Designing a minibinder for a Sphingobium peptidase domain protein

The target is a peptidase S24/S26A/S26B/S26C domain-containing protein from Sphingobium quisquiliarum.

Target sequence: MLPHPRERLIPVYAASLLFPEEDGVSLANELEVWEGDLSRPAAYMAAPFGRNDADRYFAIYIPGEAMEPRFKAGERVILDRIKPASIQTDVLVQLRDDTGRSLWTIGKLSARDRNLISLTQYRDKVTASIHRSKIRHIFPIIGMIDDDR

Starting binder sequence: MSEYRRKFSPELLAALVENNWDLLIELSEETGKPFKEVVKEHMKNAGVGYDEKTLDKAIEKVEKLKEEEQ

This is the structural model for those sequences.
Amino acid sequence: MLPHPRERLIPVYAASLLFPEEDGVSLANELEVWEGDLSRPAAYMAAPFGRNDADRYFAIYIPGEAMEPRFKAGERVILDRIKPASIQTDVLVQLRDDTGRSLWTIGKLSARDRNLISLTQYRDKVTASIHRSKIRHIFPIIGMIDDDR
Amino acid sequence: MSEYRRKFSPELLAALVENNWDLLIELSEETGKPFKEVVKEHMKNAGVGYDEKTLDKAIEKVEKLKEEEQ
């Protein structure tokens, strides 16, 4: 008997809420920052677009309330490893950390120029600017996962 | 290293390079690093594994596409 076909899995990452430290990120008005690691999944889930594109995507659990009502804490959102982020879209920003710690923040990419991006977190309408030298990567959020799935 | 590394197919590697071409060229020019090294750093930050020869072919394919656009 051949084994049952296995769905292609994508990783789901979790993060812990962290207050800003001397990592060079300006987080005026309490922009939330998290510590997480994209190499250490907390869980796996079925690829949302089938097996062919599973490697392209990953998910996170939204760890806090700063993006409400757009994203609720604990919801899974899908990130795209390929697509570049666009202005006025929601993004996950991976921040540089000289000690190798993986620091994240999330927000609407509300502005961008050669030196800075601006992120807006919805609940408290916090906007903060981040210098491009402090950014490791920006992942666009392309969808949400329904809890009853 | 004990973690799994997911390797992109040739098609996904080409898509990654193509979608990010202008950014990667600019970064290569600003830093003085070879273009391929900038691509590798981008892929590491995106959590993407690759086969070296497959990446070479993907870069070559996209380079030809970008030349045709000019």

All structures and outcomes here are computed predictions, and none has been tested in the laboratory.

The first design substitutes Met1→Ser, Ala15→Glu and Ile25→Lys in the starting binder, and predicted binding is improved. Ala15, in the first helix, only grazes target Ile82, whereas Glu15 forms a salt bridge with target Arg56. Binder positions 1 and 25 make no lasting contact before or after. The new charge pair is the likeliest cause, although it is not tested alone. This design becomes the reference, the best so far, on which further substitutions are made.

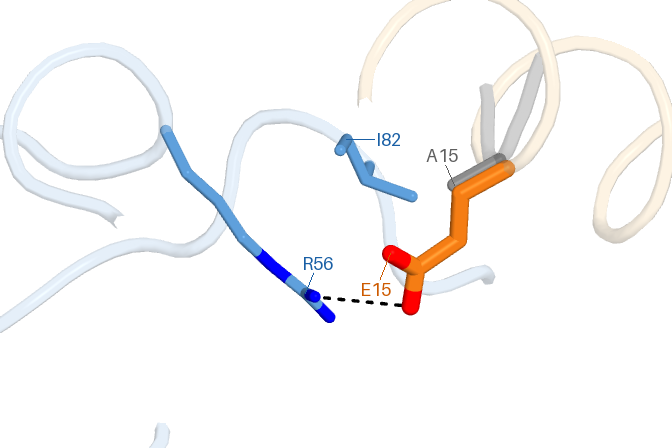
Ala15→Glu beside target Arg56 and Ile82, with the old side chain gray, the new one orange and target residues blue. In every panel, a dashed line is a polar contact in that particular model; the text follows the consensus of the predictions, so the two can differ.

With Glu3→His, Tyr4→Phe and Arg6→Lys in the binder's N-terminal loop, computed binding goes down sharply. Arg6 lightly touches target Asp55, but Lys6 lies near the like charge of target Arg8, and the binder shifts position. Binder residues 3 and 4 have no steady contact in either form. Repulsion may contribute, but the three effects cannot be separated. The reference stays.

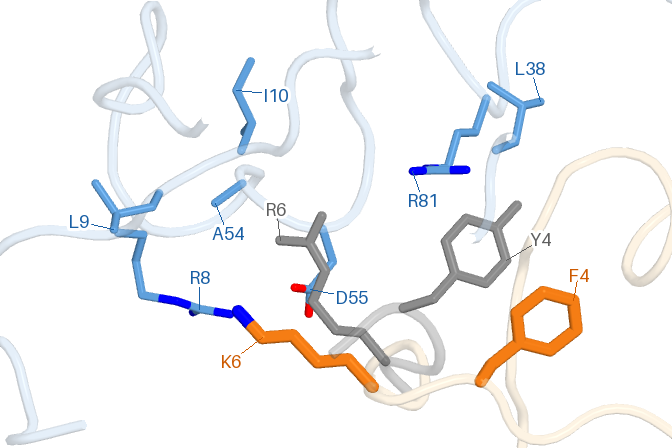
Arg6→Lys and Tyr4→Phe, with target residues including Arg8, Asp55 and Arg81.

Leu16→Ile greatly reduces predicted binding and is discarded. Leu16 packs against target Ile82 from the first helix, while the variant has no reliably modelled binding position. The two side chains are isomers, but isoleucine branches next to the backbone, which may spoil the fit or strain the helix.

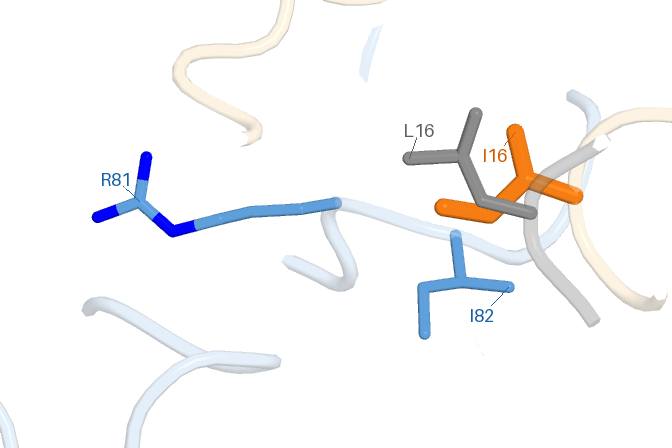
Leu16→Ile near target Arg81 and Ile82.

In the second helix, Asn45→Glu makes predicted affinity fall steeply. Asn45 rests against target Arg136 and His137, and with glutamate the binder cannot be placed with confidence. An acid might seem a natural partner for arginine, but the longer side chain may not fit here. Asn45 is retained.

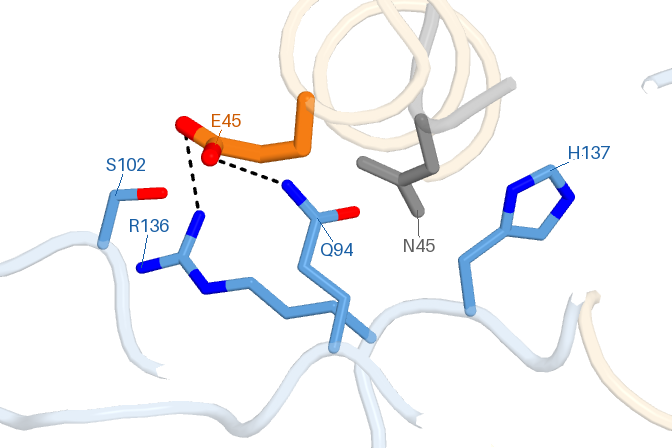
Asn45→Glu with target Gln94, Ser102, Arg136 and His137.

The next design pairs Ala14→Val with Met43→Leu, and computed binding goes up. Neither position, one in each helix, touches the target steadily before or after, so the contacts offer no explanation. An effect on the binder's own packing is possible. Both substitutions pass into the new reference.

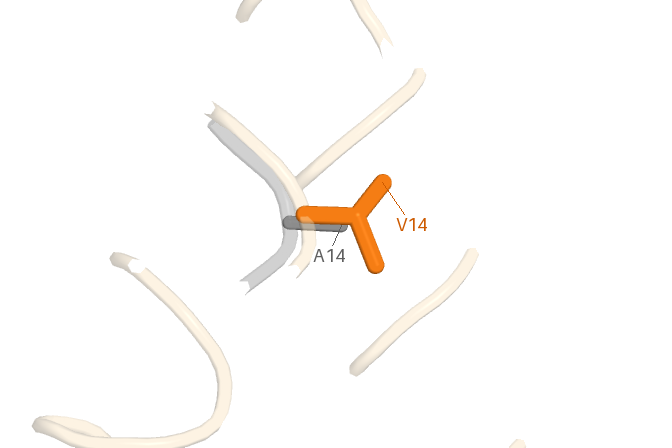
Ala14→Val, with no target residue close enough to be drawn.

When Glu3→Ala is combined with Asn45→Arg, predicted binding is reduced. Ala3 gives up the faint contact of Glu3 with target Ser39. Arg45 still lies against target Arg136 and His137, but binder His42 loses its contact with that histidine. The long arginine may displace its neighbor, though the loop substitution could share responsibility. Neither is kept.

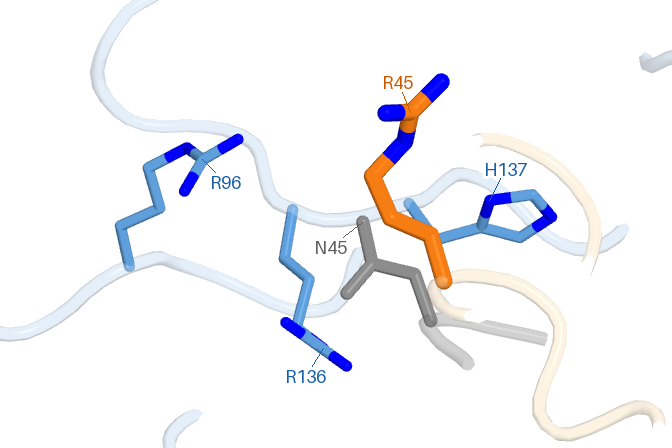
Asn45→Arg with target Arg96, Arg136 and His137.

Ser1→Met restores the original first residue and leaves predicted binding essentially unchanged. Neither side chain settles against the target, which suggests that Met1→Ser contributed little to the first design. The reference keeps Ser1.

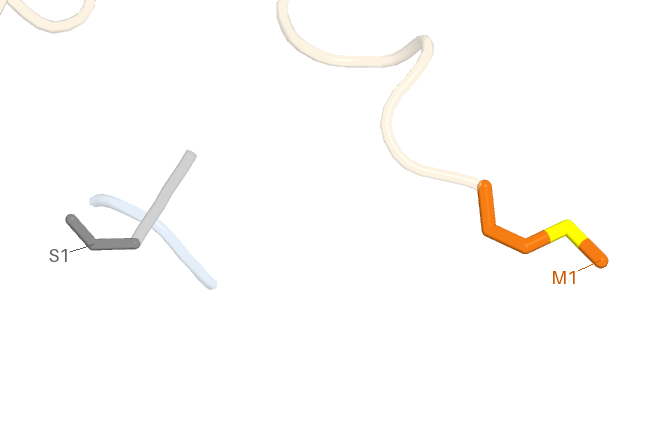
Ser1→Met, with the old binder laid onto the new pose and no target residue near enough to show.

After Asn19→Asp, computed binding goes down by a wide margin. Asn19, in the first helix, packs against target Ile82, but no dependable arrangement emerges for the variant. Aspartate has almost the same shape, so the probable cost is a negative charge pressed against a nonpolar side chain. The substitution is dropped.

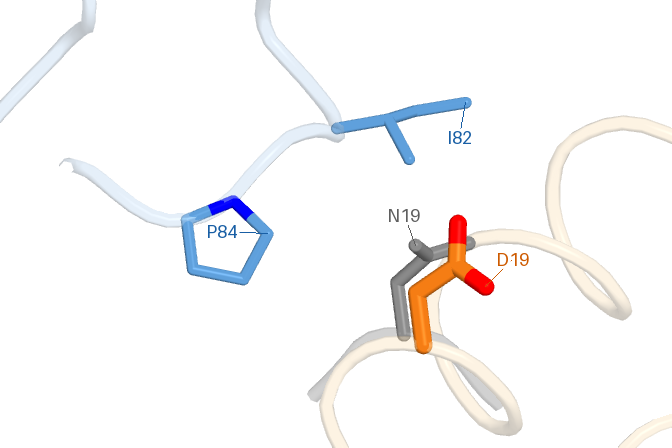
Asn19→Asp, with the variant laid onto the earlier design's pose beside target Ile82 and Pro84.

At the same position, Asn19→Met leaves predicted affinity about level. Methionine keeps the contact with target Ile82 and also reaches target Pro84. The site appears to accept either a polar or a nonpolar neutral residue, with no evident reward for the extra packing. Asn19 remains in the reference.

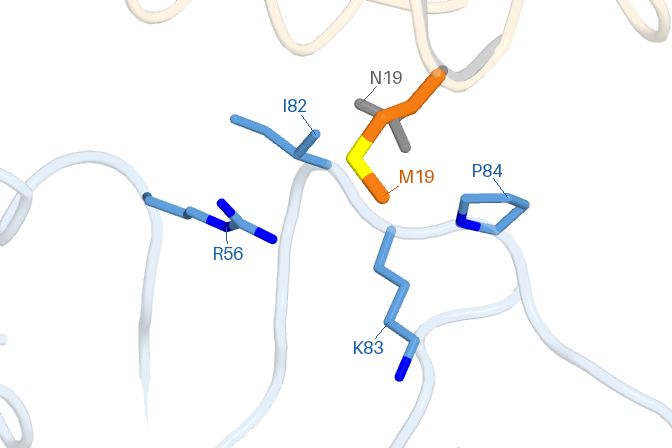
Asn19→Met with target Arg56, Ile82, Lys83 and Pro84.

Predicted binding is much reduced by Asn45→Gln, which is set aside. Glutamine lies against target Arg136 and His137 just as asparagine does, so the contacts alone do not account for the loss. It retains the amide and adds only a methylene group. Taken with the glutamate and arginine designs, this suggests that the site needs the shorter reach of asparagine.

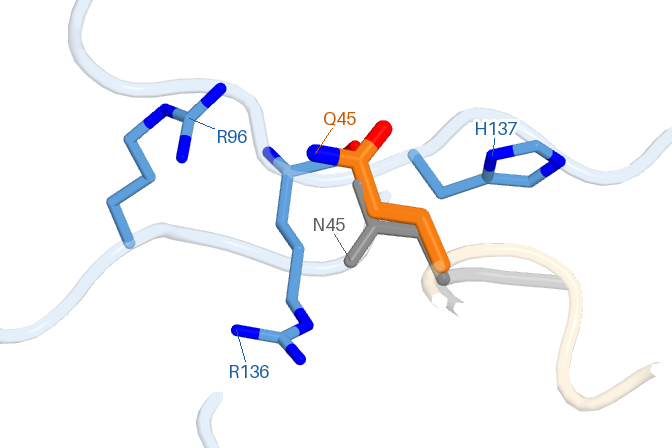
Asn45→Gln with target Arg96, Arg136 and His137.

With Lys7→Gly and Gly47→Lys together, predicted affinity falls a long way. In the reference these loop residues brush target Asp55 and Arg81, respectively, whereas the variant finds no convincing position. Lys47 could bring positive charge too near that arginine or restrict the turn after the second helix, and Gly7 could loosen the N-terminal loop. Their effects are not distinguished, and both are discarded.

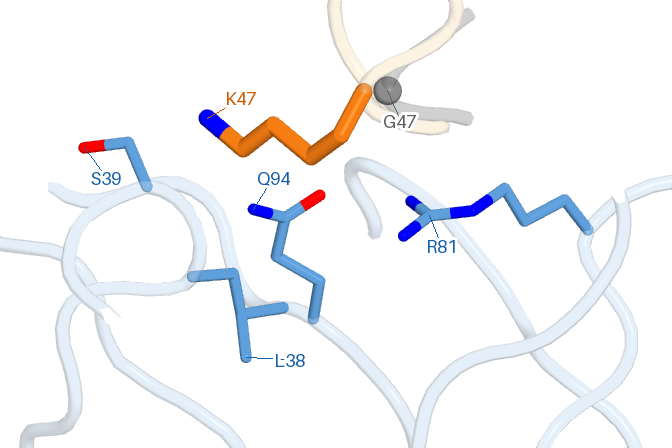
Gly47→Lys with target Leu38, Ser39, Arg81 and Gln94.

Glu30→Gly leaves computed binding about where it was. Glu30, late in the first helix, forms salt bridges with target Arg114 and Arg132, and glycine makes no steady contact. These charge pairs therefore seem dispensable, perhaps because water competes well for them. The reference keeps Glu30.

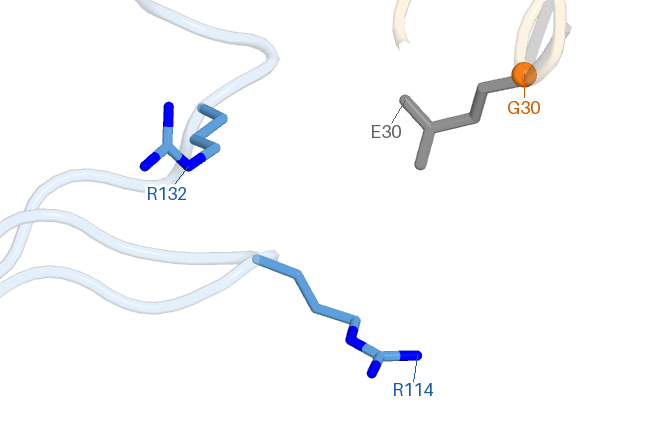
Glu30→Gly with target Arg114 and Arg132.

Leu16→Ile is tried again, now with Val14 and Leu43 present, and predicted binding is greatly reduced. Leucine's packing against target Ile82 once more gives way to an uncertain placement of the binder. The repeat supports the inference that shape matters here beyond hydrophobicity, and Leu16 stays.

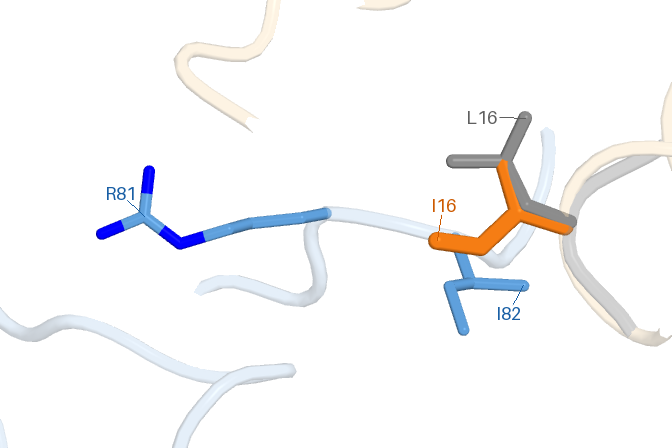
Leu16→Ile, with the variant laid onto the earlier design's pose near target Arg81 and Ile82.

For Leu12→Met, in the first helix, predicted binding is practically unchanged. Leu12 only skims target Asp53, Asp55 and Ile82, while Met12 packs against target Asp55, Arg56 and Ile82. Binder Phe8, however, loses its contact with target Arg81. The gain and loss may offset each other, and the reference is not replaced.

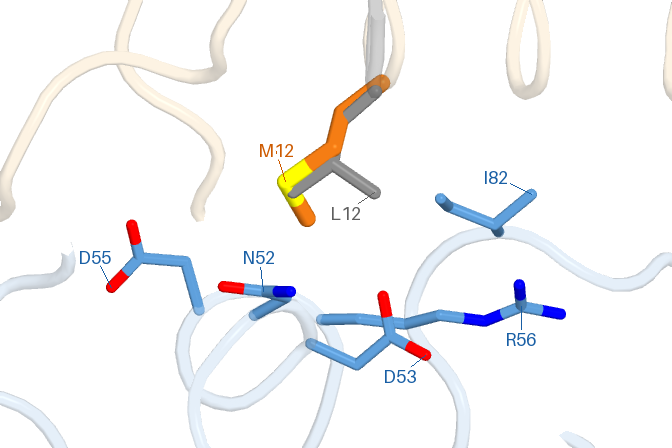
Leu12→Met with target residues including Asp53, Asp55, Arg56 and Ile82.

With Arg6→Pro, predicted affinity rises. In the current reference, Arg6 packs against target Asp55 and forms a salt bridge with it. Proline gives up the bridge but packs against both target Asp55 and Arg81. Binder Tyr4 also gains a backbone-to-backbone hydrogen bond with target Ser39 and packs against target Tyr44. Proline's ring restricts the backbone, and it plausibly holds the loop in a shape that presents Tyr4 to the target. This design becomes the reference.

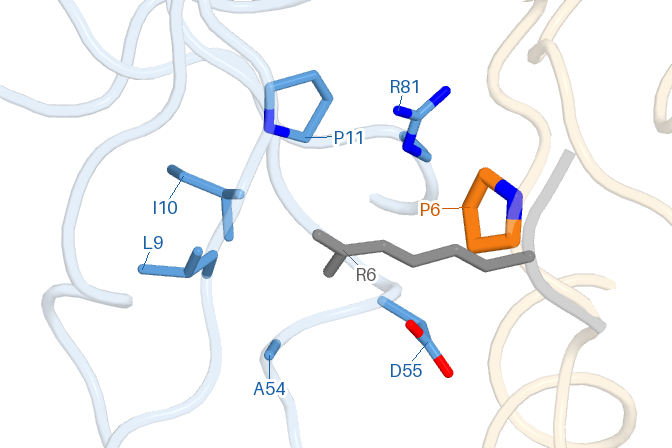
Arg6→Pro with target residues including Pro11, Asp55 and Arg81.

A design carrying Lys7→Asn, Phe8→Trp and Glu30→Asp has reduced predicted binding. Asn7 loses the light touch of Lys7 on target Asp55. Trp8 keeps the partners of Phe8, target Asp55, Arg56, Arg81 and Ile82. Asp30 retains the salt bridge to target Arg132, packs against it and adds a bridge to target Arg114. Meanwhile binder Tyr4 loses its hydrogen bond to target Ser39 and its packing on target Pro11 and Pro41. A disturbed loop is a reasonable explanation, though no single substitution can be blamed. None is carried forward.

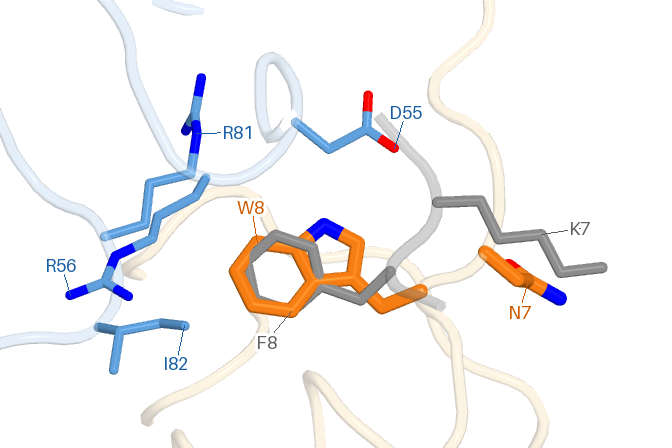
Phe8→Trp and Lys7→Asn with target Asp55, Arg56, Arg81 and Ile82.

Glu15→Tyr, Leu27→Lys and Glu30→His, all in the first helix, send computed binding far down. In the reference, Glu15 pairs with target Arg56 and packs against target Ile82, Glu30 pairs with target Arg132, and Leu27 has no steady target contact. The variant cannot be positioned reliably. Because Glu30 proved expendable earlier, suspicion falls on the loss of Glu15 or on Lys27 upsetting the binder's fold, but neither is isolated. The reference stands.

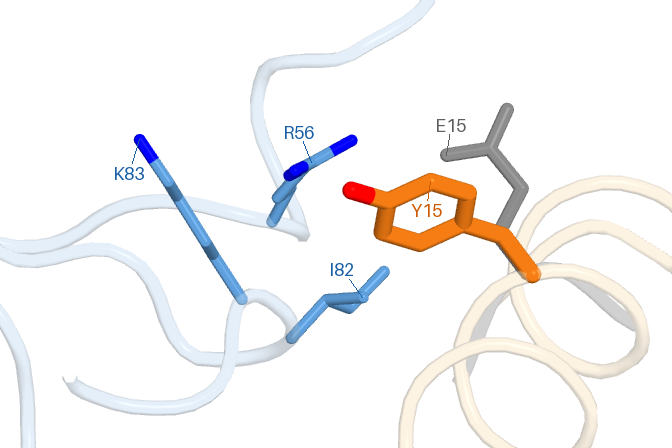
Glu15→Tyr, with the variant laid onto the earlier design's pose near target Arg56, Ile82 and Lys83.

Predicted affinity falls with Pro6→Lys, so proline is retained. Lysine still packs against target Asp55 but no longer against target Arg81, and binder Tyr4 loses its contacts with target Pro11, Ser39 and Pro41. Like arginine, lysine is flexible and positively charged, so the result fits the idea that proline helps by organizing the loop.

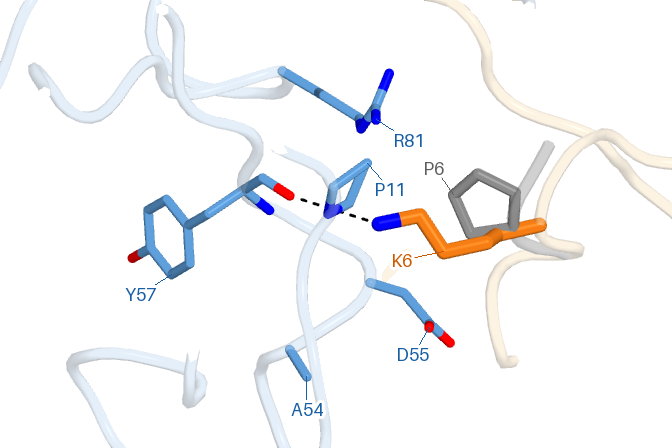
Pro6→Lys with target residues including Pro11, Asp55 and Arg81.

The best design overall is the reference established by Arg6→Pro, which also carries Met1→Ser, Ala14→Val, Ala15→Glu, Ile25→Lys and Met43→Leu. Its predicted binding is much improved over the starting binder, and its interface is modelled with confidence.

Final binder sequence: SSEYRPKFSPELLVELVENNWDLLKELSEETGKPFKEVVKEHLKNAGVGYDEKTLDKAIEKVEKLKEEEQ

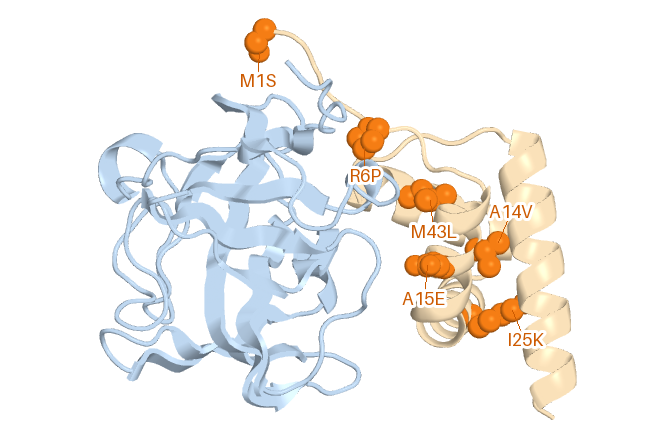
The final complex, with the target pale blue, the binder pale orange and side chains that differ from the start as orange spheres.

The predictions favor a binder that surrounds target Ile82 with close-fitting side chains: aromatic Phe8, leucine or methionine at position 12, leucine at 16 and a neutral residue such as asparagine or methionine at 19. Binder Asn20 hydrogen-bonds to the backbone of that isoleucine, and binder Ala46 and Val48 engage target Arg81, although these positions were never varied. An acid at binder position 15 complements target Arg56, whereas the acid at 30 appears optional.

In the binder's N-terminal loop, the predictions favor proline at position 6, with Tyr4 lying against target Pro11, Pro41 and Tyr44. In the second helix they favor Asn45, which packs against target Arg136 and His137 and, in the final model, hydrogen-bonds to the backbone of that arginine. They weigh against isoleucine at binder position 16, aspartate at 19, lysine at 6 and longer side chains at 45. Replacing Phe8, Glu15 or Gly47 also calls for caution, though each was replaced only alongside other substitutions.